The target was the zinicin-like metallopeptidase from Sediminivirga luteola.

Target sequence: MNDARRLRRDRRGRGLRGPLLDSVHPAARRRELVFERNYAGQLRALRRRHPELEAVRFGLQRVPVFPAGEDLPLGRVLPASEASPAHIVLFRRPIETRAQDSRELPEIIGEVLRQQVALLLGIDEDEV

Starting nanobody (VHH), numbered sequentially along the chain: EVQLVESGGGLVQAGGSLRLSCVASGITFGNIATAWYRQPPGNERDWVATIVGTMKLYADSVKGRFTVSRDNAKNTLYLQMNSLEPEDTATYYCWDYASKIWGQGTLVTVSS

All structures and outcomes here come from computational prediction, and none was measured in an assay.

The first mutant carried V52M in CDR2 and was predicted to engage the target far more poorly than the starting design, which served as the template. The binder's Val52 had rested against the target's Leu121, whereas methionine left no reliable model of the complex. A short, branched side chain probably suited that spot better than a long, flexible one.

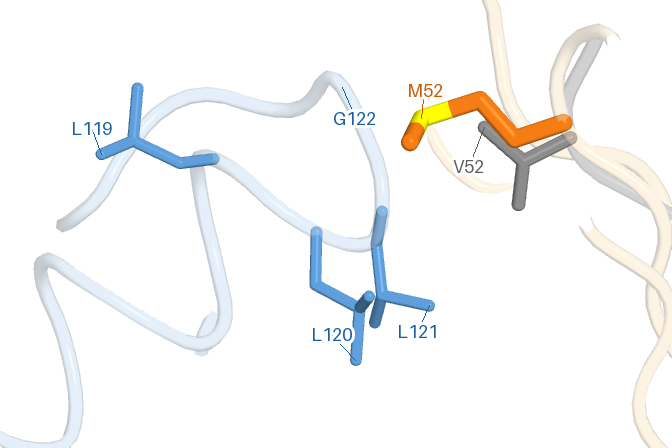
V52M near the target's Leu119 to Gly122, with the old side chain in gray, the new one in orange and target residues in blue. Here and below, any dashes link polar atoms that lie close in one sampled model; the discussion ignores those that don't recur across predictions.

One would expect the next mutant, A33V in CDR1 with A98Y in CDR3, to bind much more weakly than the template. The binder's Ala33 had packed against the target's Leu121 and shared a backbone hydrogen bond with it, while Ala98 only grazed the target's Ile123 and Glu127. The mutant could not be placed with confidence. Either larger side chain might have crowded the interface.

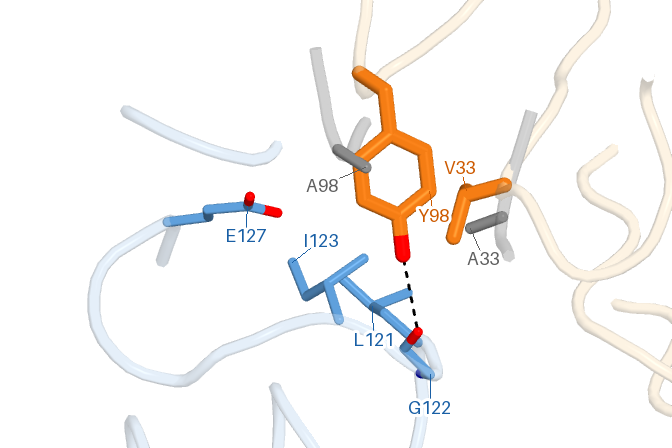
A33V and A98Y with the target's Leu121, Gly122, Ile123 and Glu127.

With A33G and A98D at the same positions, predicted recognition of the target was far poorer, and again no dependable pose emerged. Glycine removed the methyl group beside the target's Leu121, and aspartate introduced a negative charge near its Glu127. Lost packing and repulsion were both plausible causes.

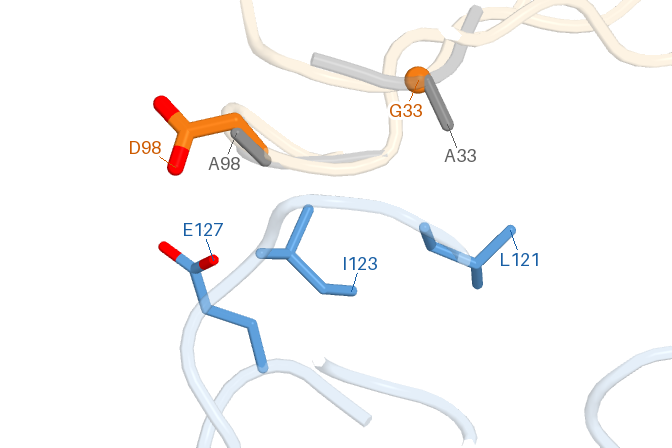
A33G and A98D laid onto the template's pose, with the target's Leu121, Ile123 and Glu127.

The CDR3 pair A98N and K100R was modelled as roughly neutral for affinity and was not kept. Like the lysine before it, the binder's Arg100 lay against the target's Glu127 and hydrogen-bonded to its backbone, and it added a salt bridge to that residue. Asn98 only brushed Glu127, while the binder's framework Tyr37 lost its packing on the target's Pro51. Either long, basic side chain appeared to serve at position 100.

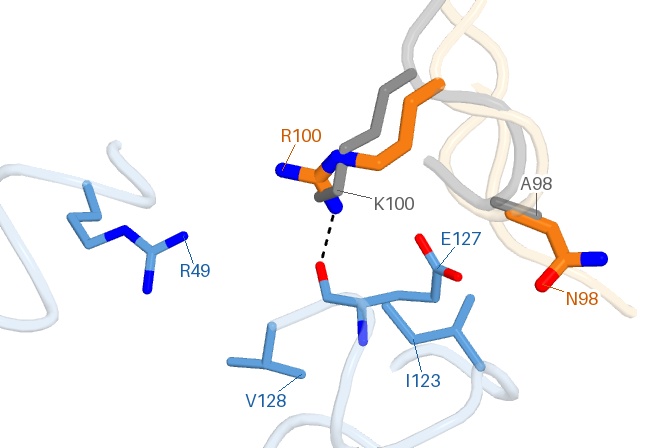
K100R and A98N with the target's Arg49, Ile123, Glu127 and Val128.

When the binder took on K100N alone, its predicted engagement was severely impaired. The binder's Lys100 had reached the target's Glu127, but the asparagine mutant had no credible bound arrangement. Asparagine is shorter and uncharged, which suggested that reach, positive charge or both mattered here.

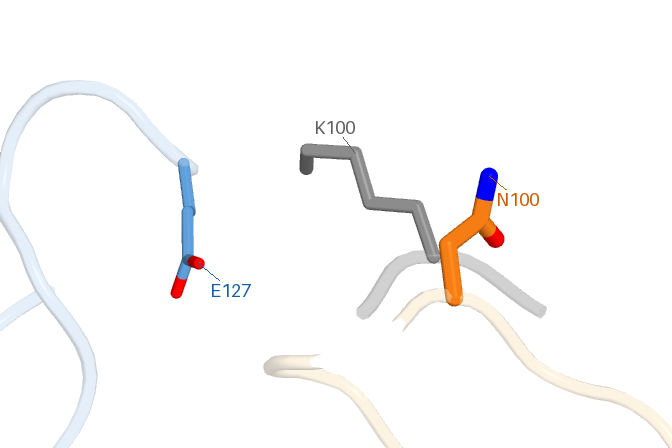
K100N with the target's Glu127.

The mutant combining L57Y in CDR2 with Y97F in CDR3 was expected to bind far less tightly. The binder's Leu57 had packed on the target's Ala55, and Tyr97 had hydrogen-bonded to the target's Glu52 while lying against Glu52, Leu121 and Ile123. No trustworthy complex was obtained. Phenylalanine lacks the hydroxyl that could donate to a carboxylate, though the added bulk at position 57 might equally have been responsible.

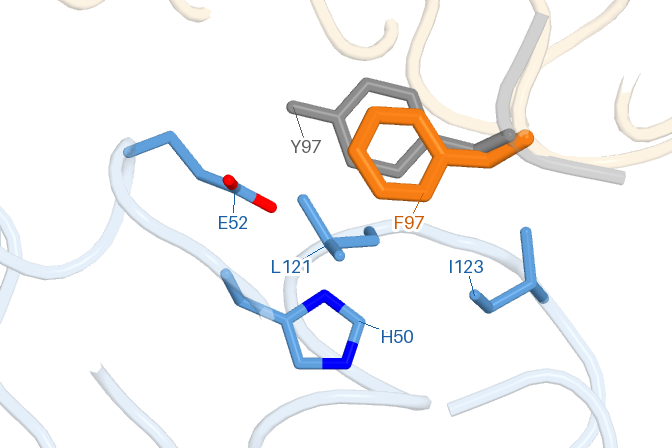
Y97F laid onto the template's pose, with the target's His50, Glu52, Leu121 and Ile123.

In the mutant with V52Y and K100D, computed recognition was much poorer and the binding mode uncertain. A large ring replaced the valine that had touched the target's Leu121, and an acid replaced the lysine facing its Glu127. Both positions had already proved sensitive to single edits, so crowding and charge repulsion may each have contributed.

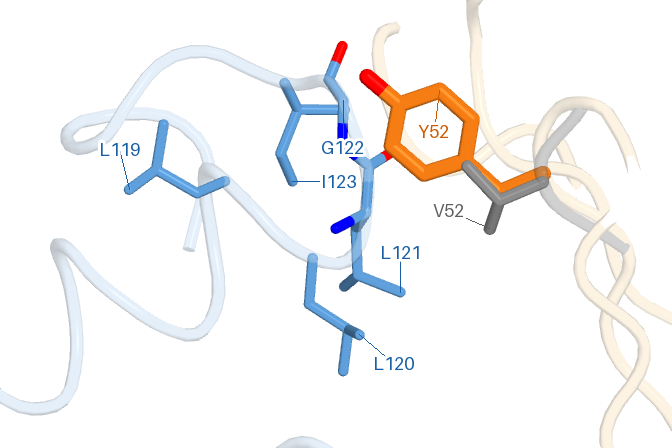
V52Y laid onto the template's pose, with the target's Leu119 to Ile123.

Together, Y97L and A98S were predicted to reduce affinity sharply, leaving no convincing pose. Leucine could offer a hydrophobic surface to the target's Leu121 and Ile123, but could not replace the tyrosine's hydrogen bond to Glu52. That seemed a likelier cause than the small change at the binder's peripheral position 98, although the edits were not separated.

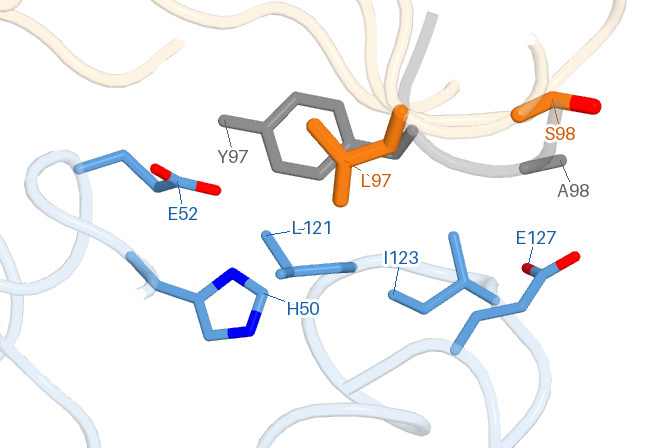
Y97L and A98S with the target's His50, Glu52, Leu121, Ile123 and Glu127.

Adding G53R and A59R in CDR2 enhanced predicted engagement, and this mutant became the template. The binder's Gly53 had made no consistent contact, whereas Arg53 lightly touched the target's Leu119, Leu120 and Gly122. Arg59 only skimmed the target's Glu54, as alanine had. Extra positive charge may have suited this acidic site, but such faint contacts did not clearly explain the gain.

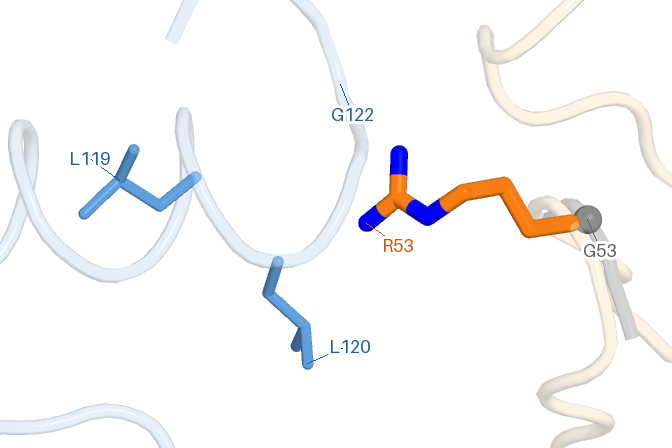
G53R with the target's Leu119, Leu120 and Gly122.

One would expect N31D in CDR1 with Y97N to bind far more weakly than this new template. The binder's Asp31 lost the slight contact that asparagine had made with the target's Leu121 and Gly122. Asn97 packed on the target's Ile123, giving up the tyrosine's hydrogen bond to Glu52 and its packing on Glu52 and Leu121. The binder's Ala33 also stopped packing on Leu121. Asparagine, although polar, may have been too short to reach the acid.

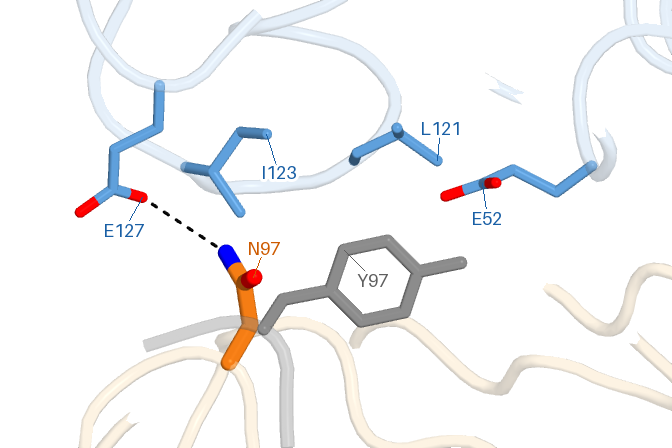
Y97N with the target's Glu52, Leu121, Ile123 and Glu127.

With I32M in CDR1 and Y97W, modelled recognition was much poorer. The binder's Met32 settled against the target's Gly122 and Ile123, which isoleucine had only grazed. Trp97 also packed on Ile123, but lacked the tyrosine's contacts with Glu52 and Leu121. Added packing in this region apparently could not make up for those losses.

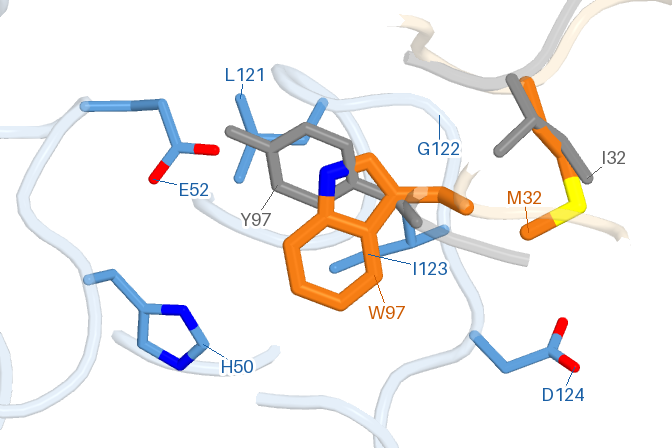
Y97W and I32M with the target's His50, Glu52 and Leu121 to Asp124.

The combination of N31Y and Y97I caused a large drop in predicted affinity. The binder's Tyr31 found no lasting contact, and Ile97 made only glancing contact with the target's Glu52 and Ile123. Once more, a loss coincided with a residue at position 97 that did not hydrogen-bond to Glu52, though each such mutant had also carried a second edit.

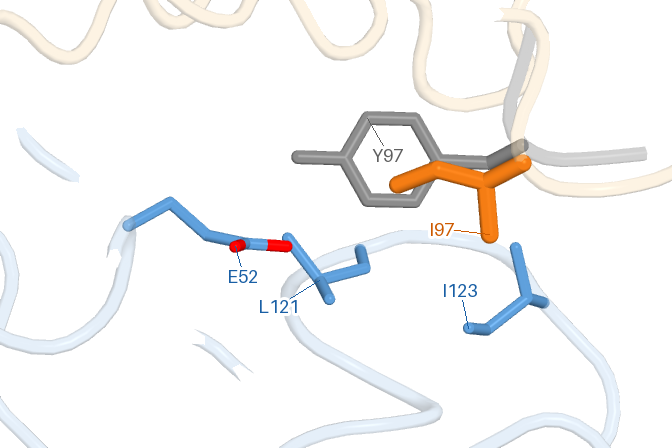
Y97I with the target's Glu52, Leu121 and Ile123.

When the binder took on A33S and the reversion R59A, its predicted engagement was largely preserved, and the template stayed as it was. The binder's Ser33 hydrogen-bonded to the backbone of the target's Leu121, but neither it nor Tyr97 packed on that leucine any longer. Ala59 brushed the target's Glu54 just as arginine had. This hinted that Arg53 mattered more than Arg59 in the earlier gain, unless the serine masked a loss.

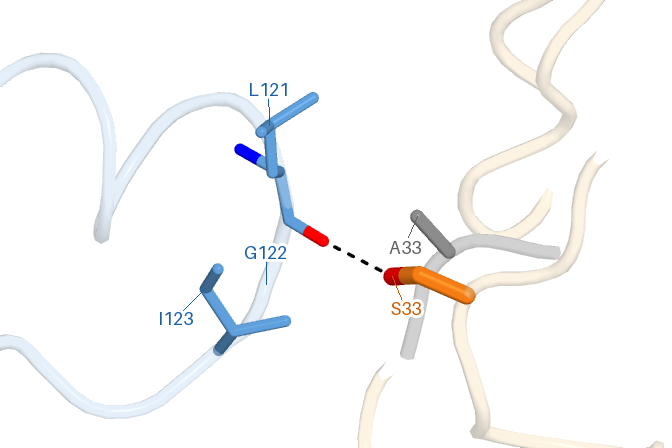
A33S with the target's Leu121, Gly122 and Ile123.

The CDR3 mutant with Y97K and S99N was expected to bind more tightly, and both edits were carried forward. The binder's Lys97 kept the tyrosine's packing on the target's Glu52, formed a salt bridge with it and hydrogen-bonded to the target's His50. Position 99 made no regular contact before or after. Elsewhere, the binder's Arg53 gained a hydrogen bond to the backbone of the target's Leu120, while Ala33 lost its hydrogen bond and packing with Leu121 and framework Trp47 no longer packed on Glu54. Lysine was the likelier source of the gain, since it combined reach with a charge complementary to Glu52.

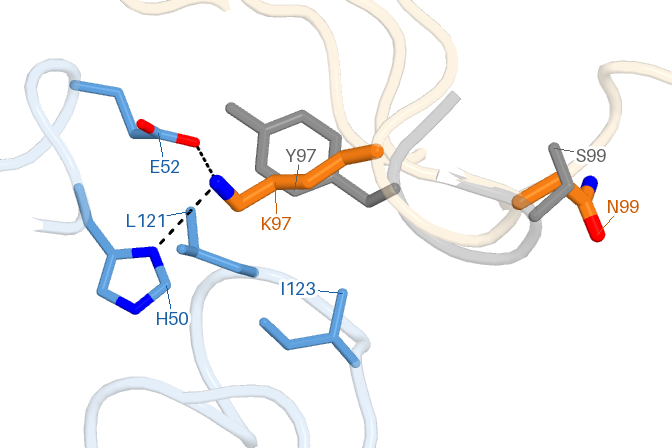
Y97K and S99N with the target's His50, Glu52, Leu121 and Ile123.

With A33N alone, predicted recognition was better, and this mutant became the template. The binder's Ala33 had by then been making only slight contact with the target's Leu121, whereas Asn33 hydrogen-bonded to that residue's backbone. The binder's Lys97 also gained packing on the target's Ile123. A compact amide seemed well suited to restoring the link to the target's main chain.

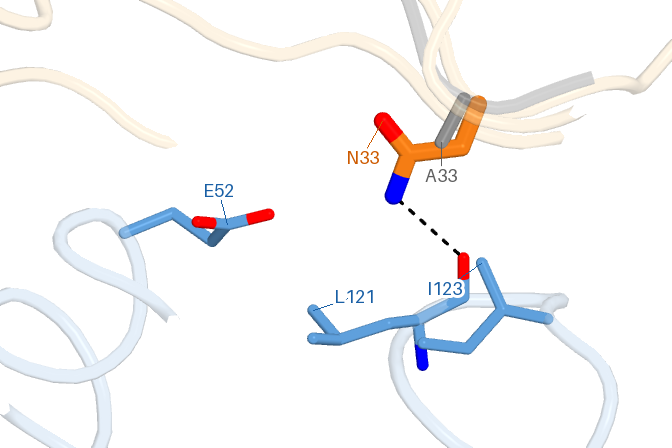
A33N with the target's Glu52, Leu121 and Ile123.

The CDR2 edit T50L was modelled as strongly reducing affinity. The binder's Leu50 packed on the target's Glu52, which threonine had scarcely reached. The binder's Ile32 also gained packing on the target's Gly122, and Trp47 a hydrogen bond to the backbone of Pro51. However, the binder's Tyr37 came off Pro51, and Arg53 lost the hydrogen bonds it made in the template to the backbone of Leu119 and Leu120. The larger side chain probably shifted the binder away from more valuable contacts.

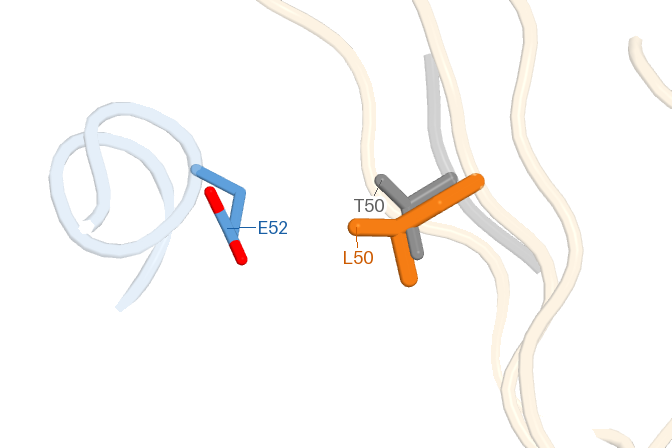
T50L with the target's Glu52.

When the binder took on N33R, its predicted engagement was greatly impaired. The binder's Arg33 gave up the hydrogen bond to the target's Leu121, instead forming a salt bridge with Glu52 and hydrogen bonds to His50 and the Glu127 backbone. The binder's Arg53 exchanged its bond to the Leu119 backbone for one to Gly122, Tyr37 and Trp47 lost their packing on Pro51 and Ala55 respectively, and the binder's Asp60 came close to the like-charged Glu54 of the target. The long arginine seemed to compete for the partners of Lys97 and disturb the surrounding fit.

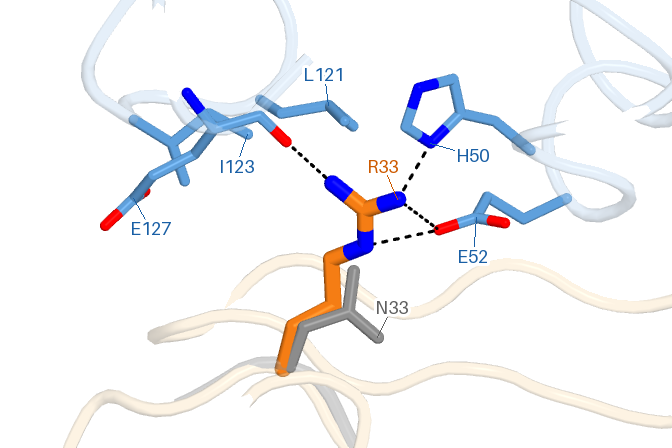
N33R with the template laid onto the mutant's pose, alongside the target's His50, Glu52, Leu121, Ile123 and Glu127.

The best design overall carried A33N, G53R, A59R, Y97K and S99N. It had a confidently modelled interface and was predicted to bind far better than the starting nanobody.

Final sequence: EVQLVESGGGLVQAGGSLRLSCVASGITFGNINTAWYRQPPGNERDWVATIVRTMKLYRDSVKGRFTVSRDNAKNTLYLQMNSLEPEDTATYYCWDKANKIWGQGTLVTVSS

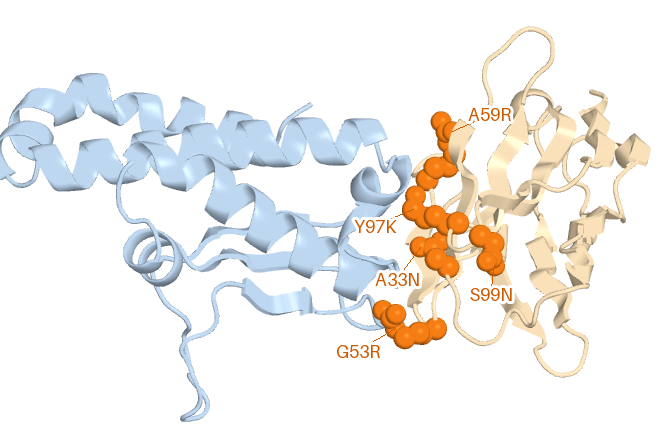
The whole final complex, with the target in pale blue, the binder in pale orange and side chains that differ from the start as orange spheres.

Against this target, the predictions favored long, basic side chains facing its acids: lysine at binder position 97 for Glu52 and nearby His50, and lysine or arginine at 100 for Glu127. They also favored hydrogen-bond donors for the exposed backbone of the target's Leu119 to Leu121, with asparagine at binder position 33 and arginine at 53. Around these lay the packing that the best design retained: the binder's Val52 on Leu121, Met55 on Pro79, Ala80 and Leu120, Leu57 on Glu52 and Ala55, and framework Tyr37 and Trp47 on the helical patch around Pro51. The binder's Arg59 and Asn99 had no clear role of their own.

The predictions disfavored larger side chains at binder positions 50 and 52, arginine at 33, and short neutral or acidic residues at 100. On the evidence of paired edits, they also disfavored residues at 97 that failed to bond with the target's Glu52. New contacts tended not to pay off when they displaced the backbone hydrogen bonds and framework packing already in place.